Designing a nanobody against a DUF4019 domain-containing protein

The surface this nanobody covers is made largely of loops, bordered by helical residues and a patch of strand. It offers charged side chains, exposed backbone and some nonpolar groups. It belongs to our target, a DUF4019 domain-containing protein from Paenibacillaceae.

Target sequence: MRKSYLKEIVYTLLCGSVIIMSGCTATSTNGNVNNDQPMQRQSKISVEEAETLKELADVWANALKTRDGKPRYEMMSEQAKEKFKQEQIGRSGEDWNFIIGDSSPWVVDYEINMEGMTATITYLTETSEPAKYSMQETVTFIKEQDTFVVDTYQTIF

Starting nanobody: QVQLQESGGGLVQPGGSLRLSCAASGFTLSDHAMRWYRQAPGEEREFVAFINRSGGRTNYADSVKGRFTISRDNGKNTLYLQMNSLKPEDTAVYFCVAEPFFFPDSWGQGTQVTVSS

Computed backbone of the complex, before any changes:
Amino acid sequence: MRKSYLKEIVYTLLCGSVIIMSGCTATSTNGNVNNDQPMQRQSKISVEEAETLKELADVWANALKTRDGKPRYEMMSEQAKEKFKQEQIGRSGEDWNFIIGDSSPWVVDYEINMEGMTATITYLTETSEPAKYSMQETVTFIKEQDTFVVDTYQTIF
Amino acid sequence: QVQLQESGGGLVQPGGSLRLSCAASGFTLSDHAMRWYRQAPGEEREFVAFINRSGGRTNYADSVKGRFTISRDNGKNTLYLQMNSLKPEDTAVYFCVAEPFFFPDSWGQGTQVTVSS
Repeated sequence: MRKSYLKEIVYTLLCGSVIIMSGCTATSTNGNVNNDQPMQRQSKISVEEAETLKELADVWANALKTRDGKPRYEMMSEQAKEKFKQEQIGRSGEDWNFIIGDSSPWVVDYEINMEGMTATITYLTETSEPAKYSMQETVTFIKEQDTFVVDTYQTIF
Repeated sequence: QVQLQESGGGLVQPGGSLRLSCAASGFTLSDHAMRWYRQAPGEEREFVAFINRSGGRTNYADSVKGRFTISRDNGKNTLYLQMNSLKPEDTAVYFCVAEPFFFPDSWGQGTQVTVSS
């Protein structure tokens, strides 16, 4: 079975959720416009802040590897929490839970590239057969009072 | 290429029953959690039911709880939806979908269910 075949299966479910909730394409412009974003007003973040953002991005990425969305939810803005809730309702109904990723393929590793307050995460995945695929996610942080939260996230195929 | 073939739809009176089937070819059903969605004309697709890989965990949209049962036979590579006590608002095209978390897309053509008095 080809890798693209499994990727199409995964995308069908994600698109199904997005089509139902409009989540995956509603913010598709987030990833291509760092020039006009609030980040320009916060382009100079401290070394300590950059380290904190990298640690949060790692928690975010690792949550997919462990298939537990609760660490992600707990670092979201209210806007991002509402999006996540609607995505989970679209996948599992009103008795939604924090489980993310419940089928093949599985995340086995990831790499994080930080650019200001935006993380680009590249995931390596495997099927139940010994094959690996990759996908990307873009995650944008904002500062709320004295903490950083995830305000937007989008899967890139 | 993955193919999911829905069948078992039809015309039924309110209160009636139908059993939908989803035959999978080109992949192993037991590697995937499976879902049923439905779409009425002019409406967005709506979640109906979920079943995990082993069949040990299921969930339903509130509108169908107690009336619909999702099940799977991994030995036959087939997913089912038993629909009882059907109502006119259950009228839709029904789709089975595997939910691999990461990548879009292939909805089959679905199977039409029409509940009409």

Every structure and every effect on binding described here comes from computation, not experiment. Residues are numbered sequentially along each chain, without an antibody scheme. Each variant is made from the best design so far, called the parent, and compared with it.

1. What do F27Y, D31F and E99R together do to binding? In the binder's CDR1, F27 has no lasting contact and D31 hydrogen-bonds to target S104 and S128; in CDR3, E99 forms a salt bridge with target R91. Predicted binding suffers, and the parent stays. The variant cannot be placed reliably on the target. An arginine facing R91 may be repelled, but any of the substitutions could be responsible.

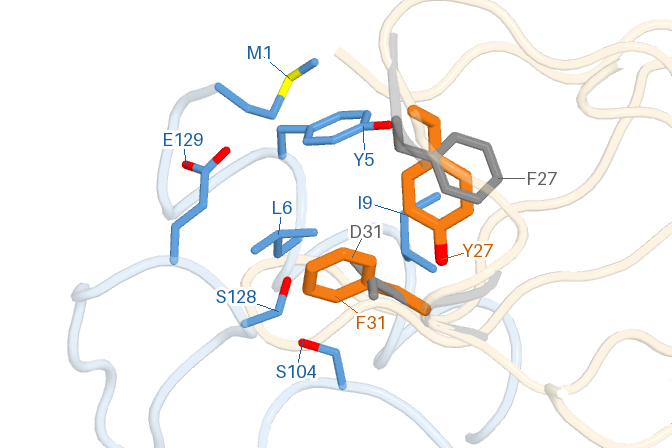
D31F and F27Y, laid onto the parent's pose near target S104, S128 and E129, with old side chains gray, new ones orange and target residues blue. In every panel, a dashed line is a polar contact in that particular model; the text follows the consensus of the predictions, so the two can differ.

2. If we make D31N alone, neutralising the residue bonded to target S104 and S128, do we lose affinity? No, predicted affinity is kept, though without a gain the parent stays. Asparagine preserves both hydrogen bonds as the binder shifts, which suggests that the negative charge is dispensable.

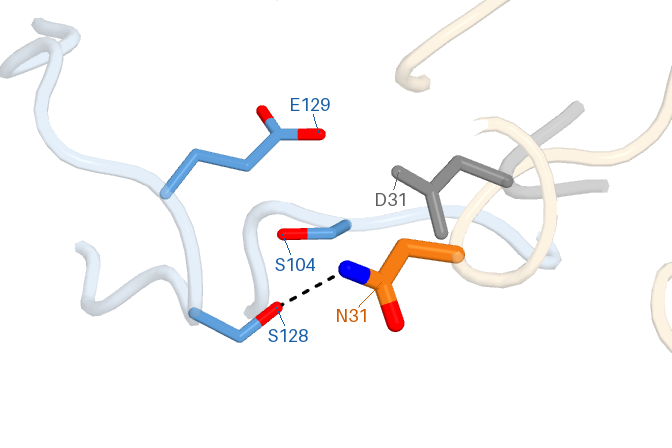
D31N beside target S104, S128 and E129.

3. Would a CDR3 carrying E99L, P100K and F102P be preferred? In the parent, E99 pairs with target R91, P100 has no steady partner, and F102 rests against target M135. No, the parent is predicted to bind far better. No dependable arrangement of the complex emerges. Losing the salt bridge could matter, as could reshaping the loop by moving a proline.

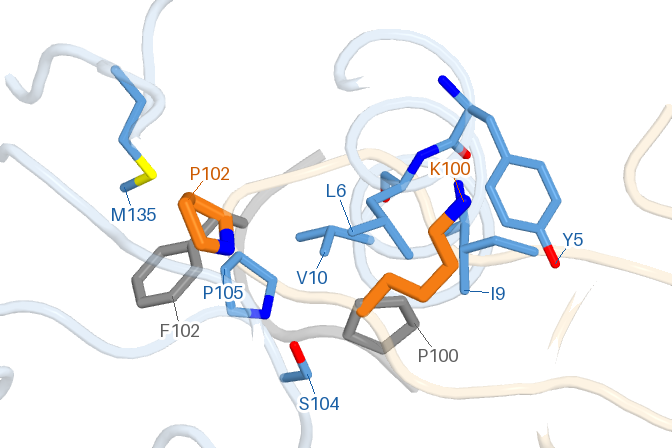
F102P and P100K, laid onto the parent's pose near target S104, P105 and M135.

4. How does binding respond to R53G, which removes a CDR2 side chain that only grazes target D102 and W106? Modelled binding suffers, so arginine stays. Glycine makes no lasting contact, the binder moves, and its A33 and R35 lose their hold on target D102. Perhaps a positive charge near that aspartate helps, or glycine leaves the loop too flexible.

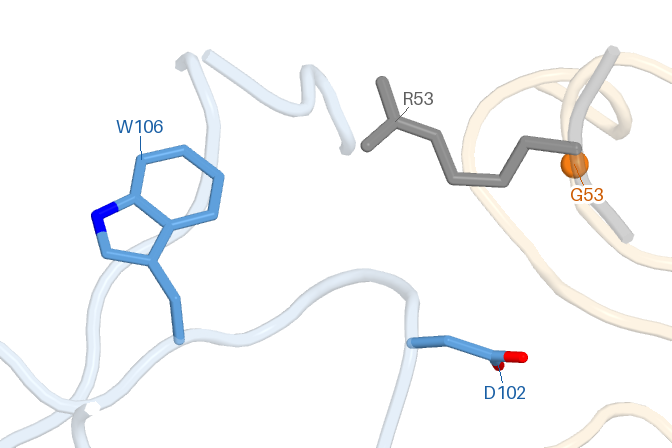
R53G near target D102 and W106.

5. If we make F102I, replacing the ring that lies against target M135, do we lose affinity? No, we are predicted to gain it, and this variant becomes the parent. Isoleucine touches target L64 and T125 as well as M135, so a smaller, branched side chain seems to fit this mostly nonpolar spot better. As the binder resettles, its R53 takes over from R35 in the salt bridge to target D102.

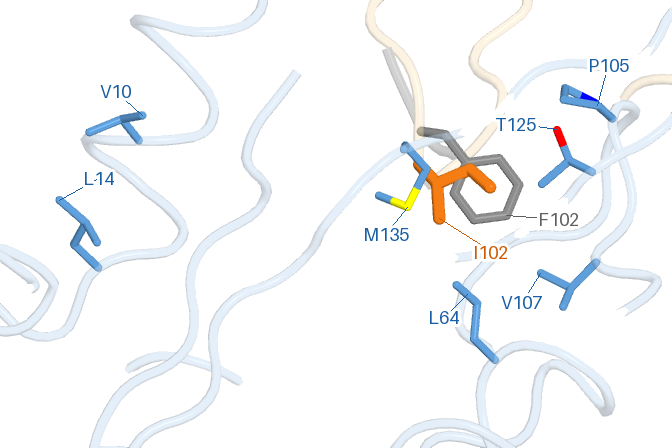
F102I among target L64, T125 and M135.

6. What is the effect of E99I, given that in this parent the glutamate's only steady contact is a backbone hydrogen bond to target S103? Predicted binding suffers badly, and the substitution is dropped. Isoleucine keeps that bond, but the binder moves: its R53 hands target D102 back to R35, and its F101 leaves target R91. A nonpolar group probably suits this charged neighbourhood poorly, although the residue's own contacts do not explain so large a loss.

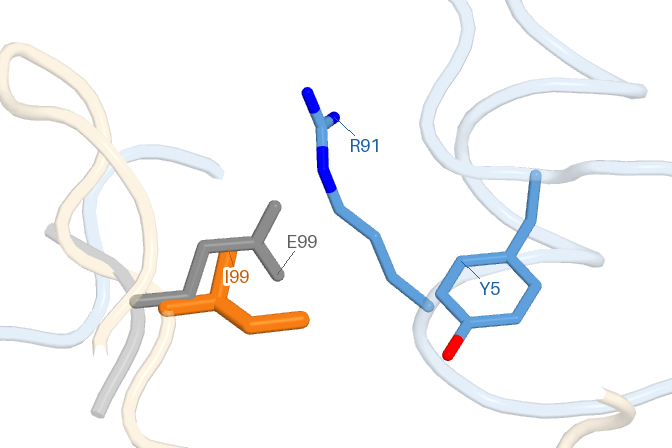
E99I with target Y5 and R91.

7. Would P100H be preferred over the parent, whose proline just brushes target S103, S104 and P105? Yes, it is predicted to bind far better, and we carry it forward. Histidine itself only skims S104 and P105, but the neighbouring binder residue, E99, gains hydrogen bonds to the backbone of target D102 and S103. Removing proline's constraint may let the loop position that glutamate better.

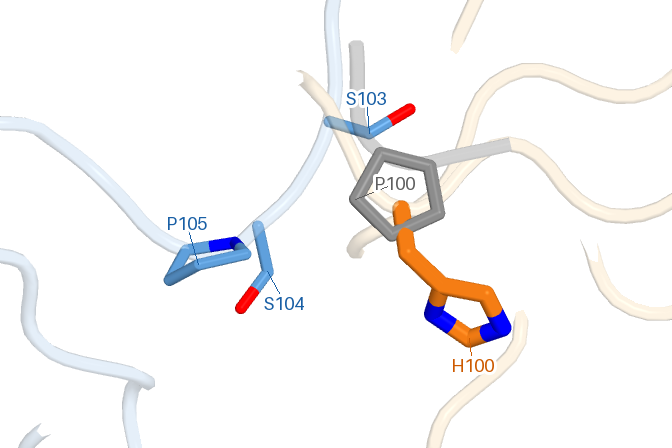
P100H beside target S103, S104 and P105.

8. If we combine R35S, F103Y and P104L, do we lose affinity? Binder R35 hydrogen-bonds to the backbone of target R91, F103 lies against target P105, Y133, M135 and F157, and P104 also meets F157. Yes, computed affinity falls, and the parent stays. In the shifted complex, serine hardly reaches R91, tyrosine contacts target T155 and F157, and leucine leaves F157. Both regions lose contacts, so we cannot single out one substitution.

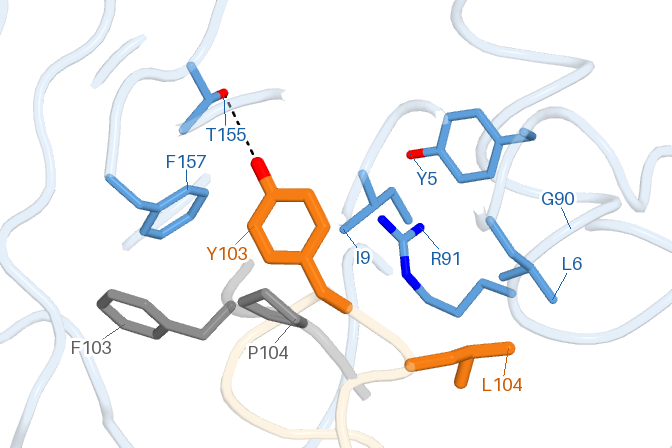
F103Y and P104L, with the parent laid onto the variant's pose, near target I9, R91, T155 and F157.

9. How do L29F, R57W and I102P together affect binding? Binder L29 has no stable contact, R57 lightly touches target N97, I99 and D102, and I102 sits against target L64 and M135. Predicted binding improves, and all three pass into the new parent. F29 still has no steady partner, W57 leans on target S92, and P102 keeps isoleucine's contacts. The binder also shifts so that its T28 engages target S128 and E129. That may contribute, but this variant cannot tell us which substitution matters.

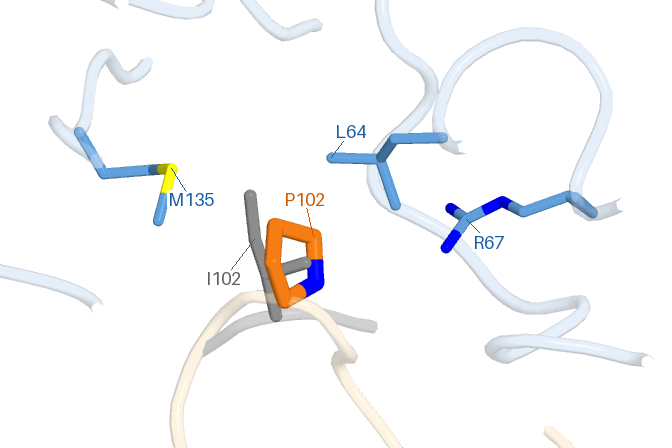
I102P with target L64, R67 and M135.

10. Binder F103 now spreads across target P105, T125, Y133, S134, M135 and F157; if we make F103S, do we lose affinity? No, modelled affinity is about the same, and the parent is retained. Serine only grazes P105 and F157, so the contacts do not explain the result. A broad footprint need not mean a large contribution.

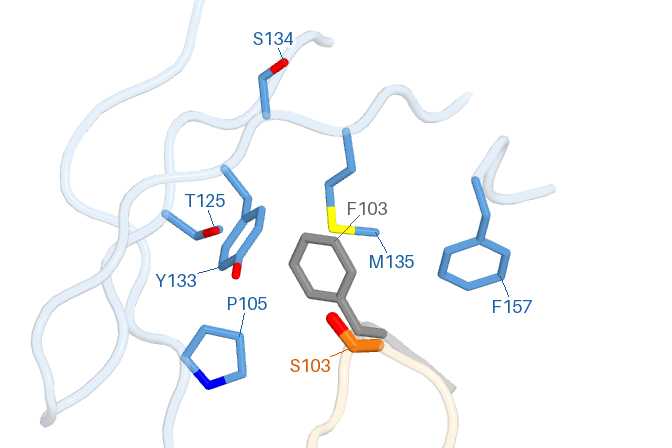
F103S facing target P105, T125, Y133, S134, M135 and F157.

11. Would a variant with H32Y, F103Y and P104R be preferred? Binder H32 contacts target S103 and hydrogen-bonds to the backbone of S104, F103 covers the patch just described, and P104 touches target F157. No, the parent is expected to bind far better. Y32 stays against both serines and bonds to S104, Y103 keeps only target Y133, and R104 still meets F157. Since serine is tolerated at 103, lost contacts there are an unlikely explanation alone; added bulk or charge may be the problem.

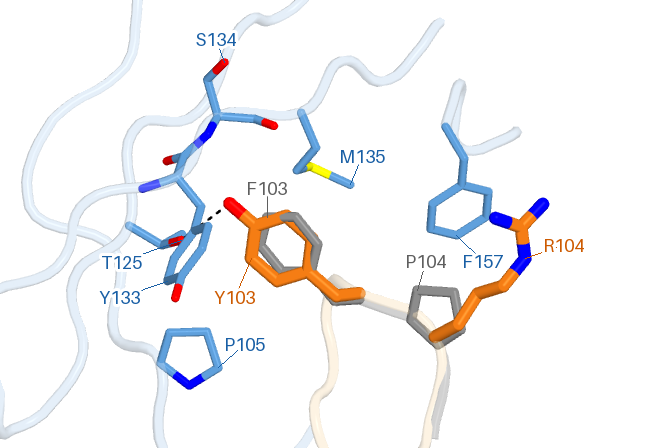
F103Y and P104R near target P105, Y133, M135 and F157.

12. What does R53K do, now that the arginine lies against target W106 and holds target D102 by a salt bridge and a hydrogen bond to its backbone? Predicted binding is essentially unaltered, so the parent stays. Lysine gives up the hydrogen bond but keeps the other contacts. A long, positive side chain appears to be enough.

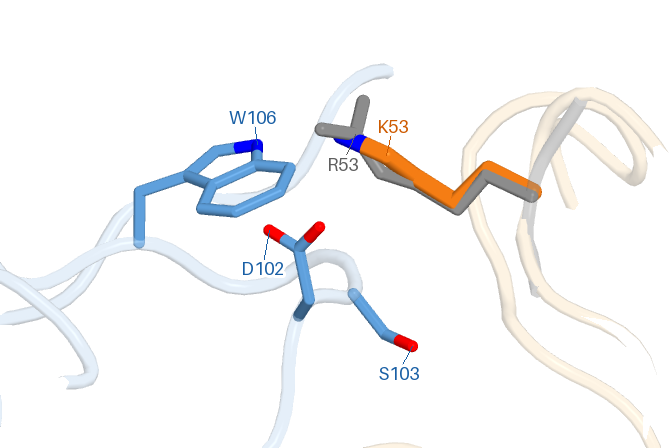
R53K beside target D102, S103 and W106.

13. If we make E99L alone, do we lose affinity? Here the glutamate pairs with target R91, touches G101, and hydrogen-bonds to S103 and the backbone of D102. Yes, predicted affinity falls steeply, and glutamate stays. Leucine rests against R91 and bonds to S103 through its backbone, but its side chain offers neither charge nor hydrogen bonds. Together with E99I, this suggests that the site depends on the carboxylate.

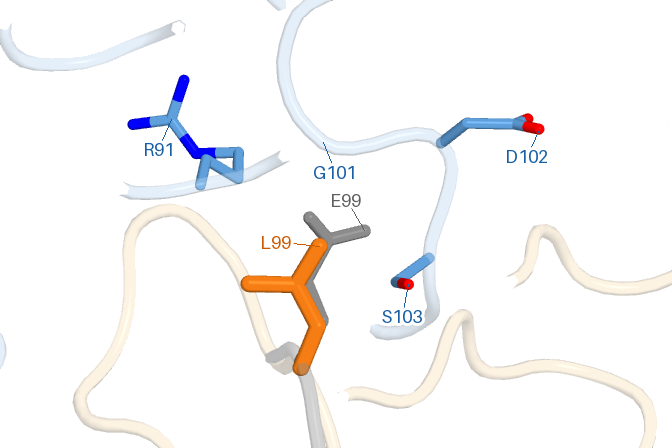
E99L among target R91, G101, D102 and S103.

14. Would T28H be preferred over the parent, whose threonine touches target S128 and hydrogen-bonds to E129? No; neither is predicted to bind better, and threonine stays. Histidine lies against E129 without those hydrogen bonds. They may be worth little, or the ring's contact may compensate.

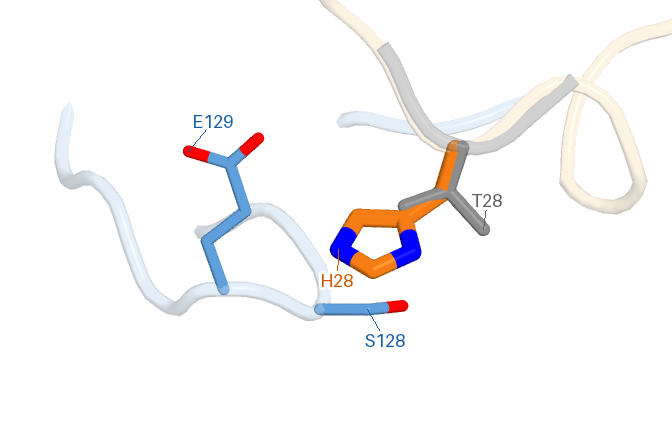
T28H next to target S128 and E129.

15. What happens with W57R, which restores the original residue in place of the tryptophan lying on target S92? Computed binding is about the same, and the parent stands. Arginine just reaches target N97 and I99, while binder N59 settles against S92. The gain in variant 9 therefore probably owes more to L29F, I102P or both than to tryptophan.

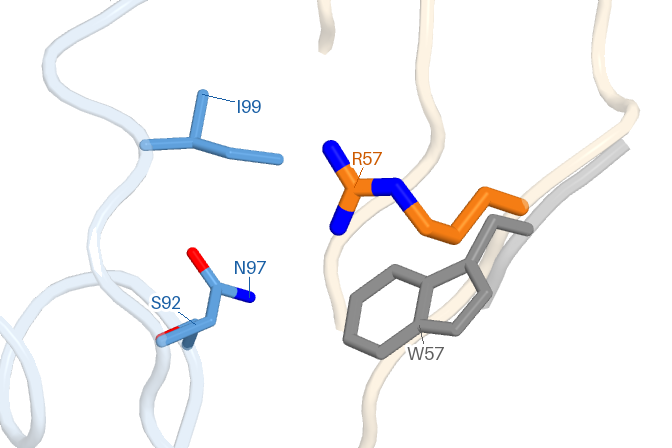
W57R near target S92, N97 and I99.

The best design overall is variant 9, which differs from the start by L29F, R57W, P100H and F102P and is predicted to bind far better.

Final sequence: QVQLQESGGGLVQPGGSLRLSCAASGFTFSDHAMRWYRQAPGEEREFVAFINRSGGWTNYADSVKGRFTISRDNGKNTLYLQMNSLKPEDTAVYFCVAEHFPFPDSWGQGTQVTVSS

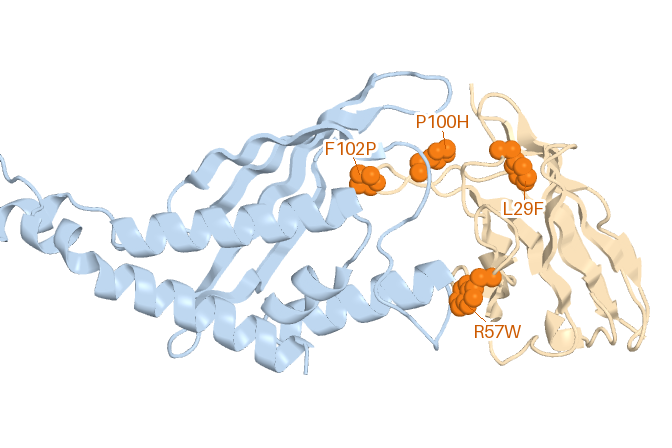
The final complex, with the target pale blue, the binder pale orange and the side chains that differ from the start as orange spheres.

So what does this target want? Above all, the predictions favour glutamate at binder position 99, where it can pair with target R91 and hydrogen-bond to the loop at D102 and S103. They favour histidine over proline at binder position 100, and a compact nonpolar residue, isoleucine or proline, at 102 against target L64 and M135. At position 53, either arginine or lysine suits target D102 and W106. Binder residues 31 to 33 add hydrogen bonds along target S103 and S104, with aspartate or asparagine serving at 31.

Binder positions 28, 57 and 103 tolerate the single substitutions tried, despite their contacts. The predictions argue against a nonpolar residue at 99 and glycine at 53. They also disfavour both combinations that put tyrosine at 103 and replace P104, though the accompanying substitutions at 32 or 35 may share the blame.